Student: The target is VapC, a bacterial ribonuclease. Its site spans helices, loops and strands, with hydrophobic side chains lying among charged ones.

Its sequence is: MIVVGASVLADFVADDGPGGTRARQVVSEAREVSIPDVADVETVAVLRKRLIGQTLTDNQFAAAIDDLASLPFRRYPSLPLLGRAYELRATVTVYDAVYVALAESLGCSLLTADARLARASGPRCKIQVLSPE

The starting minibinder, 72 residues long, is: MPELTLEEELELALGAAMRMYNRSGDKELLKIFENMAKAIVRRHAGDYGIEENPDFRDFMRRLRDHVRRRRQ

Predicted complex (target, then binder):
């Protein structure tokens, strides 16, 4: 079981190139993928930035939303995680802290593309960094 | 939200698998969706006999057939 960050999810679902291959290769090793429910919105926000930046087409964006909605990730309410996210506020953004709090509560690793999060003080879960390109 | 049945969840997952494979050709998707189908069956029917479950077998047959036809 692993918790997966939004930029990794965006690569997993929508990147047909090497970044997507890397994301899917690491995810293939997990028996189950868990995400906070805010991750769906955050992943779409990542994809929207790519659409605006013209590295994702309108058709790819629409397809990614359909696929994300159809993917059987185990989704957890984010609201119960906010107390722990607040405790982490000095060293971890609130968005990252929700993923950390979920991984801590499940006793599993967090897979992220952000090496700085992996070095942050405060988290009590194992943080795995998806290799750079 | 109404809970999905085992068959409904597997149909959604199969659709996503086929669409994602059509776009990327990524062979890792077979392993990914095998694991996801097992997780769906586990949630609905428990840990026993997952690989022998008729709905799981049908899912994998249809997914493997889709991948085979694409490779031709």
């Amino acid at each position: 079981m692993i918790v997966v960050g939004a930029s990794v999810l965006a690569d997993f679902v929508a990147d047909d190139g090497p970044g997507g291959t890397r994301a899917r290769q690491v995810v293939s090793e997990a028996r189950e993928v868990s995400i906070p429910d805010v991750a769906d919105v955050e992943t779409v926000a990542v994809l929207r930035k790519r659409l605006i930046g013209q590295t994702l087409t309108d058709n790819q964006f629409a397809a990614a939303i359909d696929d994300l909605a159809s993917l059987p990730f185990r989704r957890y309410p984010s609201l119960p995680l906010l107390g722990r996210a607040y405790e982490l506020r000095a060293t971890v953004t609130v968005y990252d802290a929700v993923y950390v709090a979920l991984a801590e509560s499940l006793g599993c690793s967090l897979l992220t593309a952000d090496a700085r999060l992996a070095r942050a003080s405060g988290p009590r879960c194992k943080i795995q960094v998806l290799s750079p390109e | 939200m109404p809970e999905l049945t085992l068959e409904e969840e597997l149909e959604l997952a199969l659709g996503a698998a086929m669409r994602m494979y059509n776009r990327s050709g990524d062979k890792e998707l077979l392993k990914i969706f095998e694991n996801m189908a097992k997780a769906i069956v586990r949630r609905h029917a428990g840990d026993y006999g997952i690989e022998e479950n008729p709905d799981f077998r049908d899912f994998m047959r249809r997914l493997r057939d889709h991948v085979r036809r694409r490779r031709q």

How do they meet?

Tutor: Every structure and binding effect here is a computed prediction, not a measurement. Two binder helices cover the target's hydrophobic Phe12, Leu71, Pro72 and Phe73. Around them, the binder forms salt bridges with target Asp67, Arg24 and Glu32.

Student: What do L29F and F33Y do together in the binder's second helix?

Tutor: The mutant scores far below the start. Binder Leu29 originally rests against target Arg24, and binder Phe33 against target Leu71. With both enlarged, the binder has no reliable placement. Crowding is plausible, but neither change can be singled out.

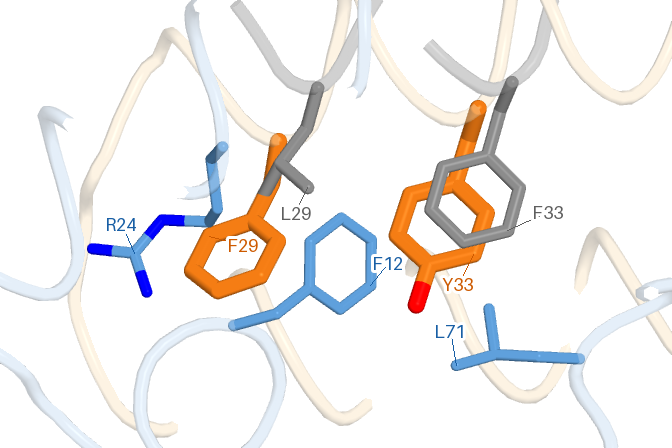
L29F and F33Y near target Phe12, Arg24 and Leu71, with old side chains gray, new ones orange and target residues blue. These views use one predicted model apiece and draw its polar contacts as dashes; a bond that most other predictions lack is treated as absent in the text.

Student: And I32V, in the same helix?

Tutor: It is predicted to improve binding, and this mutant becomes the working design. Valine keeps isoleucine's contacts with target Phe12, Arg24 and Ser28, while binder Glu28 gains contact with that arginine. Losing one carbon may let the helix settle more comfortably.

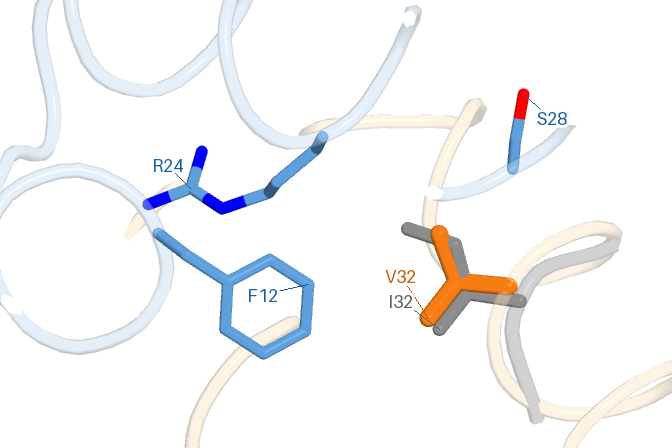
I32V beside target Phe12, Arg24 and Ser28.

Student: What about M20N, in the first helix?

Tutor: The predicted effect is strongly negative. Binder Met20 lies against target Phe12, Val13 and Asp67, whereas asparagine leaves the complex uncertain. A short polar amide probably cannot replace methionine's long nonpolar reach.

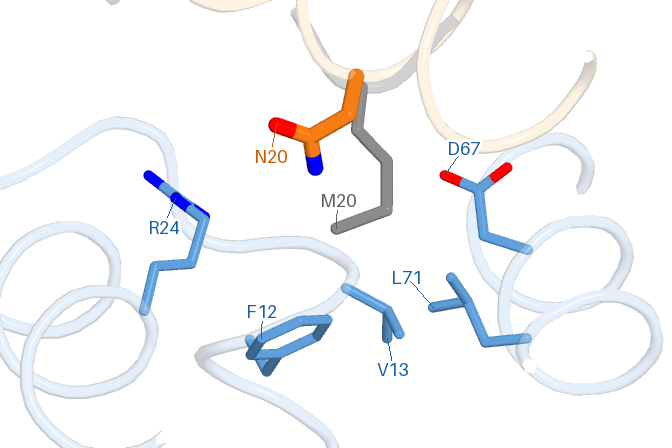
M20N with target Phe12, Val13 and Asp67.

Student: Does D47N, in a binder loop, matter?

Tutor: It scores about level with the working design and is not kept. The salt bridge to target Arg31 dwindles to a glancing contact, which suggests that this charge pair contributes little.

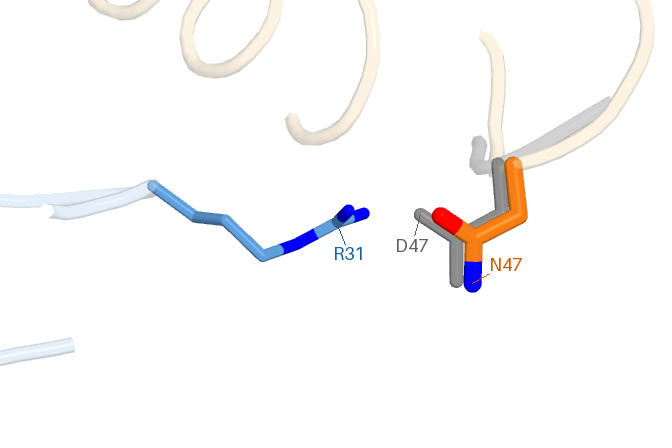
D47N beside target Arg31.

Student: How does M20Y fare?

Tutor: It is far inferior by the score. Methionine's packing against target Phe12, Val13 and Asp67 gives way to no dependable arrangement. Tyrosine offers plenty of nonpolar surface, but its rigid ring may not fit where a flexible chain does.

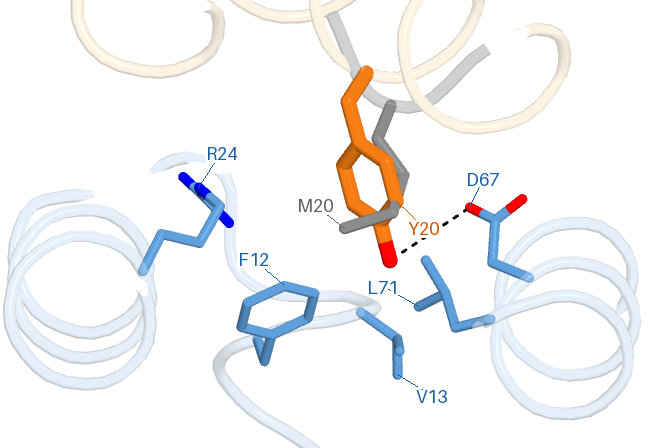
M20Y among target Phe12, Val13, Asp67 and Leu71.

Student: And M20E?

Tutor: That is computed to be highly unfavorable, again without a trustworthy placement. Glutamate has roughly methionine's length, but would bring a negative charge beside target Phe12 and Asp67, probably paying for both burial and repulsion.

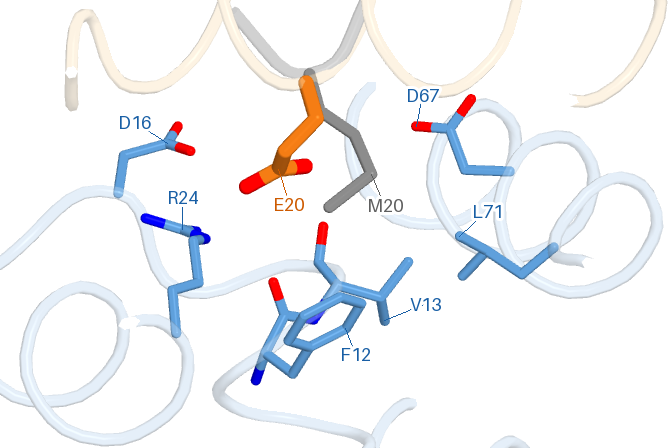
M20E laid onto the earlier design's pose, near target Phe12, Val13 and Asp67.

Student: What if M20Y comes with V32E?

Tutor: The pair scores far below the working design. Binder Met20 and Val32 both touch target Phe12, and replacing them leaves the docking unresolved. M20Y alone already carries a large penalty, so glutamate's share is unknown.

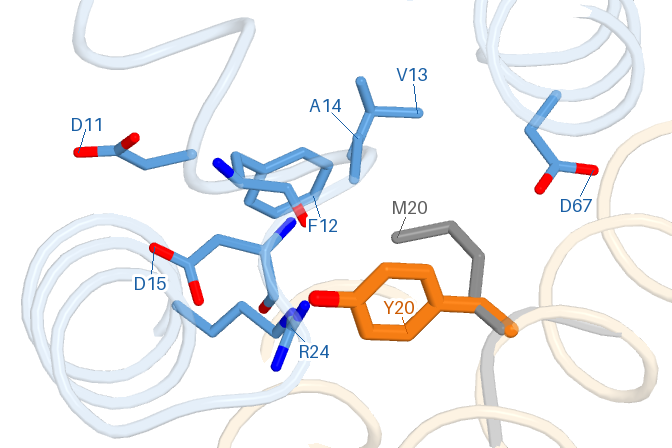
M20Y from the double mutant, laid onto the earlier design's pose near target Phe12, Val13 and Asp67.

Student: What does I40V do in the second helix?

Tutor: Its predicted effect is positive, so it joins I32V in the working design. Either side chain touches target Pro72, but binder Glu9, Ala16 and Arg43 now reach target Pro72, Leu71 and Arg74, respectively. The smaller residue may let both helices sit closer.

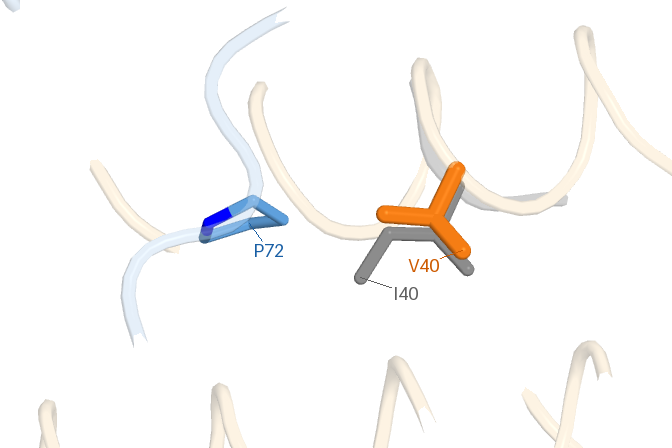
I40V against target Pro72.

Student: How about V32T?

Tutor: It is predicted to impair binding. Threonine still touches target Phe12 and Ser28, and trades packing against target Arg24 for a hydrogen bond to its backbone. Among other shifts, binder Glu28 loses its hydrogen bond to target Ser28. Although threonine resembles valine in shape, burying its hydroxyl may cost more than the new bond repays.

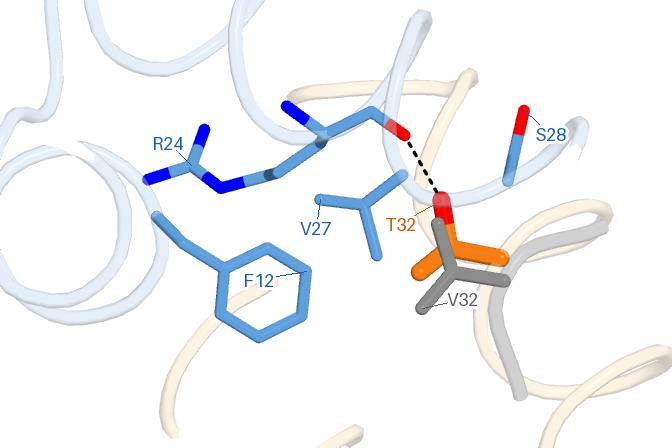
V32T with target Phe12, Arg24, Val27 and Ser28.

Student: And A39V, farther along that helix?

Tutor: This mutant is inferior by the score. Valine touches target Glu32 as alanine does, but binder Ala16 loses target Leu71, and binder Val32 loses target Arg24. The added bulk may nudge the binder away.

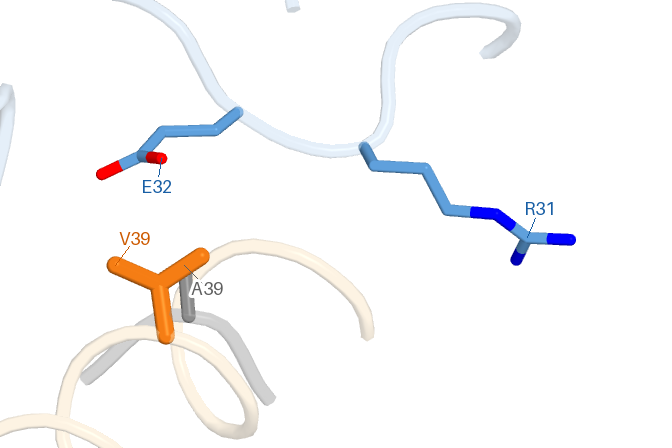
A39V near target Arg31 and Glu32.

Student: What happens with M36F, also in the second helix?

Tutor: The predicted effect is neutral, and methionine stays. Binder Met36 contacts target Phe12, Leu71, Pro72 and Phe73. Phenylalanine keeps these and adds target Val27 and Val33, so wider contact need not mean stronger predicted binding.

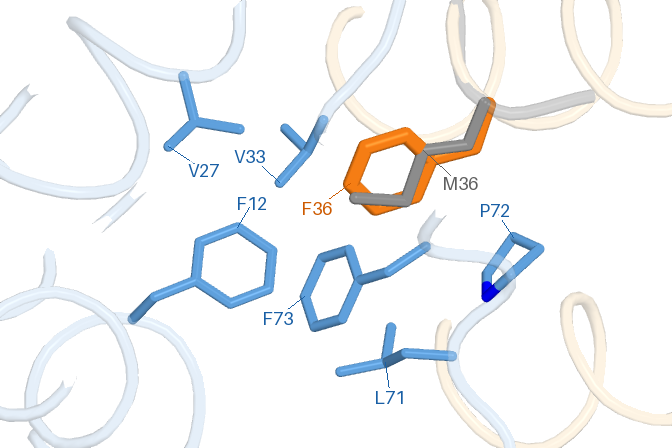
M36F among target Phe12, Val27, Val33, Leu71, Pro72 and Phe73.

Student: And V32Y?

Tutor: It is computed to be very unfavorable. Tyrosine keeps target Phe12 and Ser28, leaves Arg24, and reaches Val27 and Phe73, while binder Met36 loses both of those phenylalanines. The ring seems to displace its neighbor, consistent with a space best suited to something small and nonpolar.

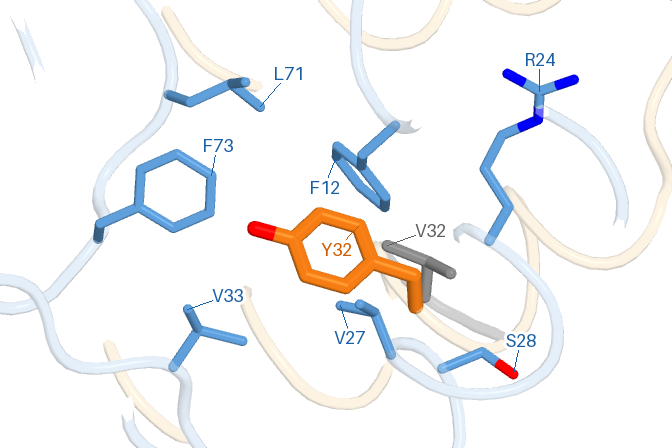
V32Y with target Phe12, Val27, Ser28 and Phe73.

Student: What about S24F in the first helix with E28N in the second?

Tutor: The mutant is superior by the score, and both changes enter the working design. Binder Ser24 touches only target Asp16, whereas phenylalanine spreads across target Val13, Ala14, Asp15, Asp16 and Arg24. Binder Asn28 keeps glutamate's packing against target Arg24 and Gln25, but drops the hydrogen bond to target Ser28. Some first-helix contacts with target Val13 and Leu71 also go. The ring's coverage may outweigh these losses, though neither change is assessed alone.

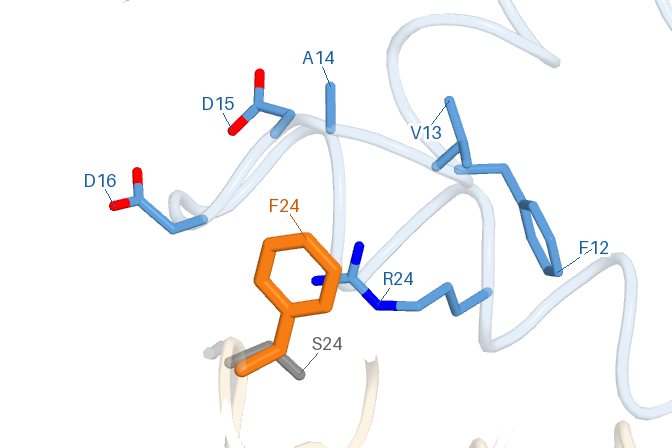
S24F beside target Val13, Ala14, Asp15, Asp16 and Arg24.

Student: How do A13K, in the first helix, and L29I do together?

Tutor: They are predicted to impair binding severely. Binder position 13 still touches target Pro72, and position 29 target Arg24. Binder Arg23 gains contacts, but binder Glu9 and Val40 lose target Pro72, and binder Leu12 loses target Ser70. Lysine may wedge that region open, but isoleucine could also contribute.

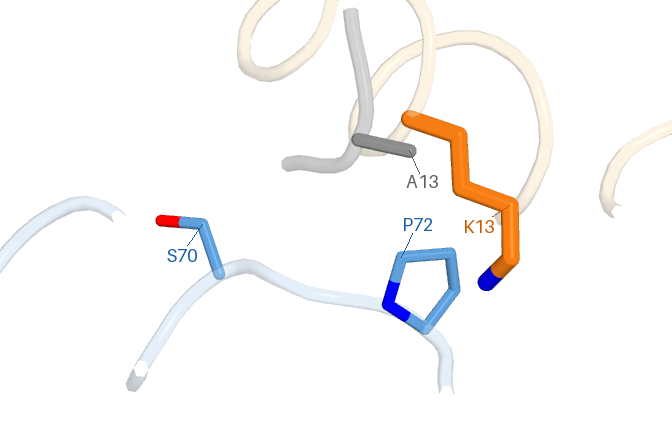
A13K near target Ser70 and Pro72.

Student: What does R42A do in the second helix?

Tutor: The score is essentially unchanged, so arginine stays. Binder Arg42 sits near target Arg31, another positive charge, while alanine makes no lasting contact. Any repulsion there appears to cost little.

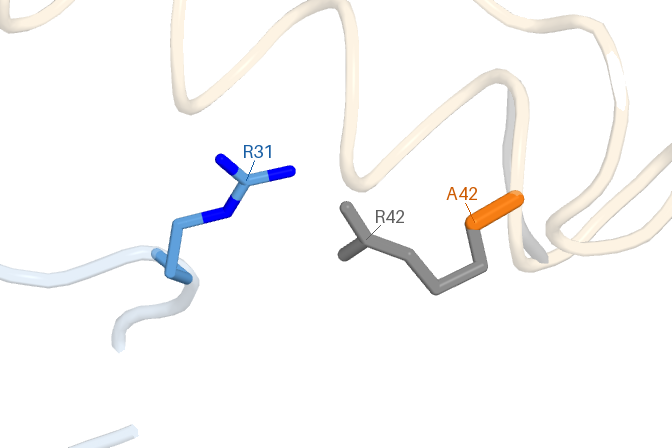
R42A beside target Arg31.

Student: And M36L?

Tutor: It scores on a par with the working design and is not carried forward. Leucine retains target Pro72 and Phe73 and exchanges target Leu71 for Val33. Together with M36F, this suggests a position tolerant of different sizable hydrophobic shapes.

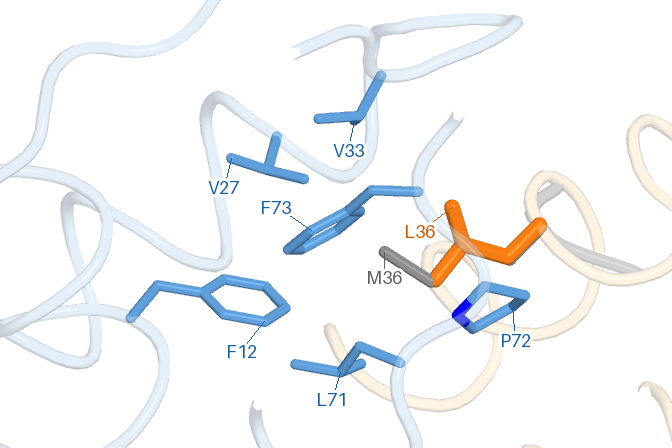
M36L among target Val33, Leu71, Pro72 and Phe73.

Student: What about L29Y?

Tutor: The change is computed to be unfavorable. Tyrosine, like leucine, lies against target Arg24. Some hydrophobic contacts appear elsewhere, but binder Asn28 loses that arginine and binder Val32 loses target Val27. Leucine's shape may suit its neighbors better, although the contacts do not settle the cause.

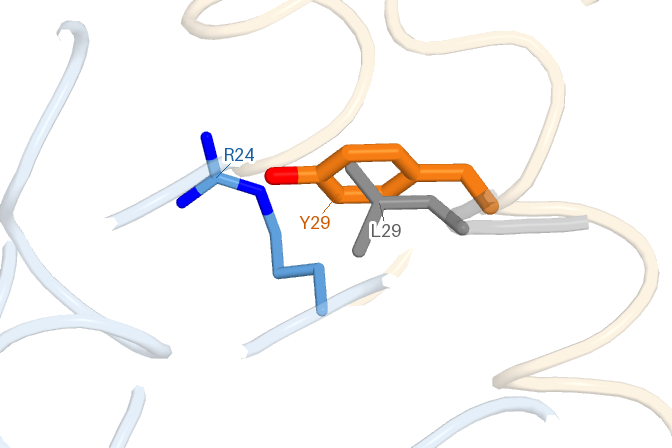
L29Y against target Arg24.

Student: Which design ranks highest overall?

Tutor: The one carrying S24F, E28N, I32V and I40V. It scores far above the start, and its interface is predicted with confidence.

Its sequence is: MPELTLEEELELALGAAMRMYNRFGDKNLLKVFENMAKAVVRRHAGDYGIEENPDFRDFMRRLRDHVRRRRQ

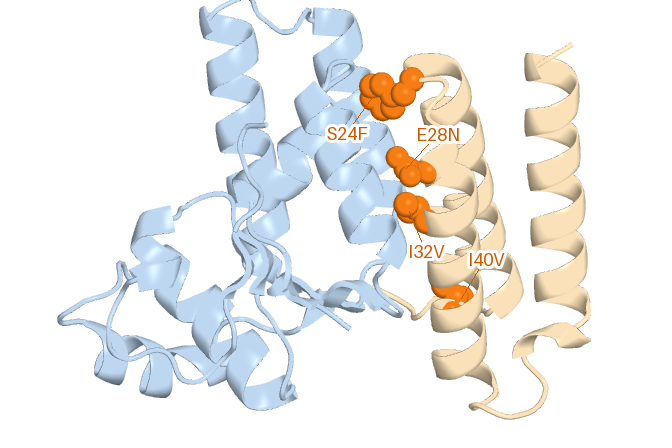
The whole final complex, with the target pale blue, the binder pale orange and side chains that differ from the start as orange spheres.

Student: So what does this target want from a binder?

Tutor: The predictions favor closely fitted nonpolar packing over target Phe12, Leu71, Pro72 and Phe73. On the binder, that means flexible Met20, compact valines at 32 and 40, and a sizable hydrophobic residue at 36. They also favor Phe24 paired with Asn28, and keeping Leu29 and Ala39. Binder Arg19 and Arg23 pair with target Asp67, binder Asp26 with target Arg24, and binder Arg43 with target Glu32, though no mutant probes those bridges. Charges at binder positions 42 and 47 seem dispensable.

On the binder, the predictions argue against polar or aromatic replacements at 20 and 32, tyrosine at 29, added bulk at 39, and the pairs L29F with F33Y and A13K with L29I.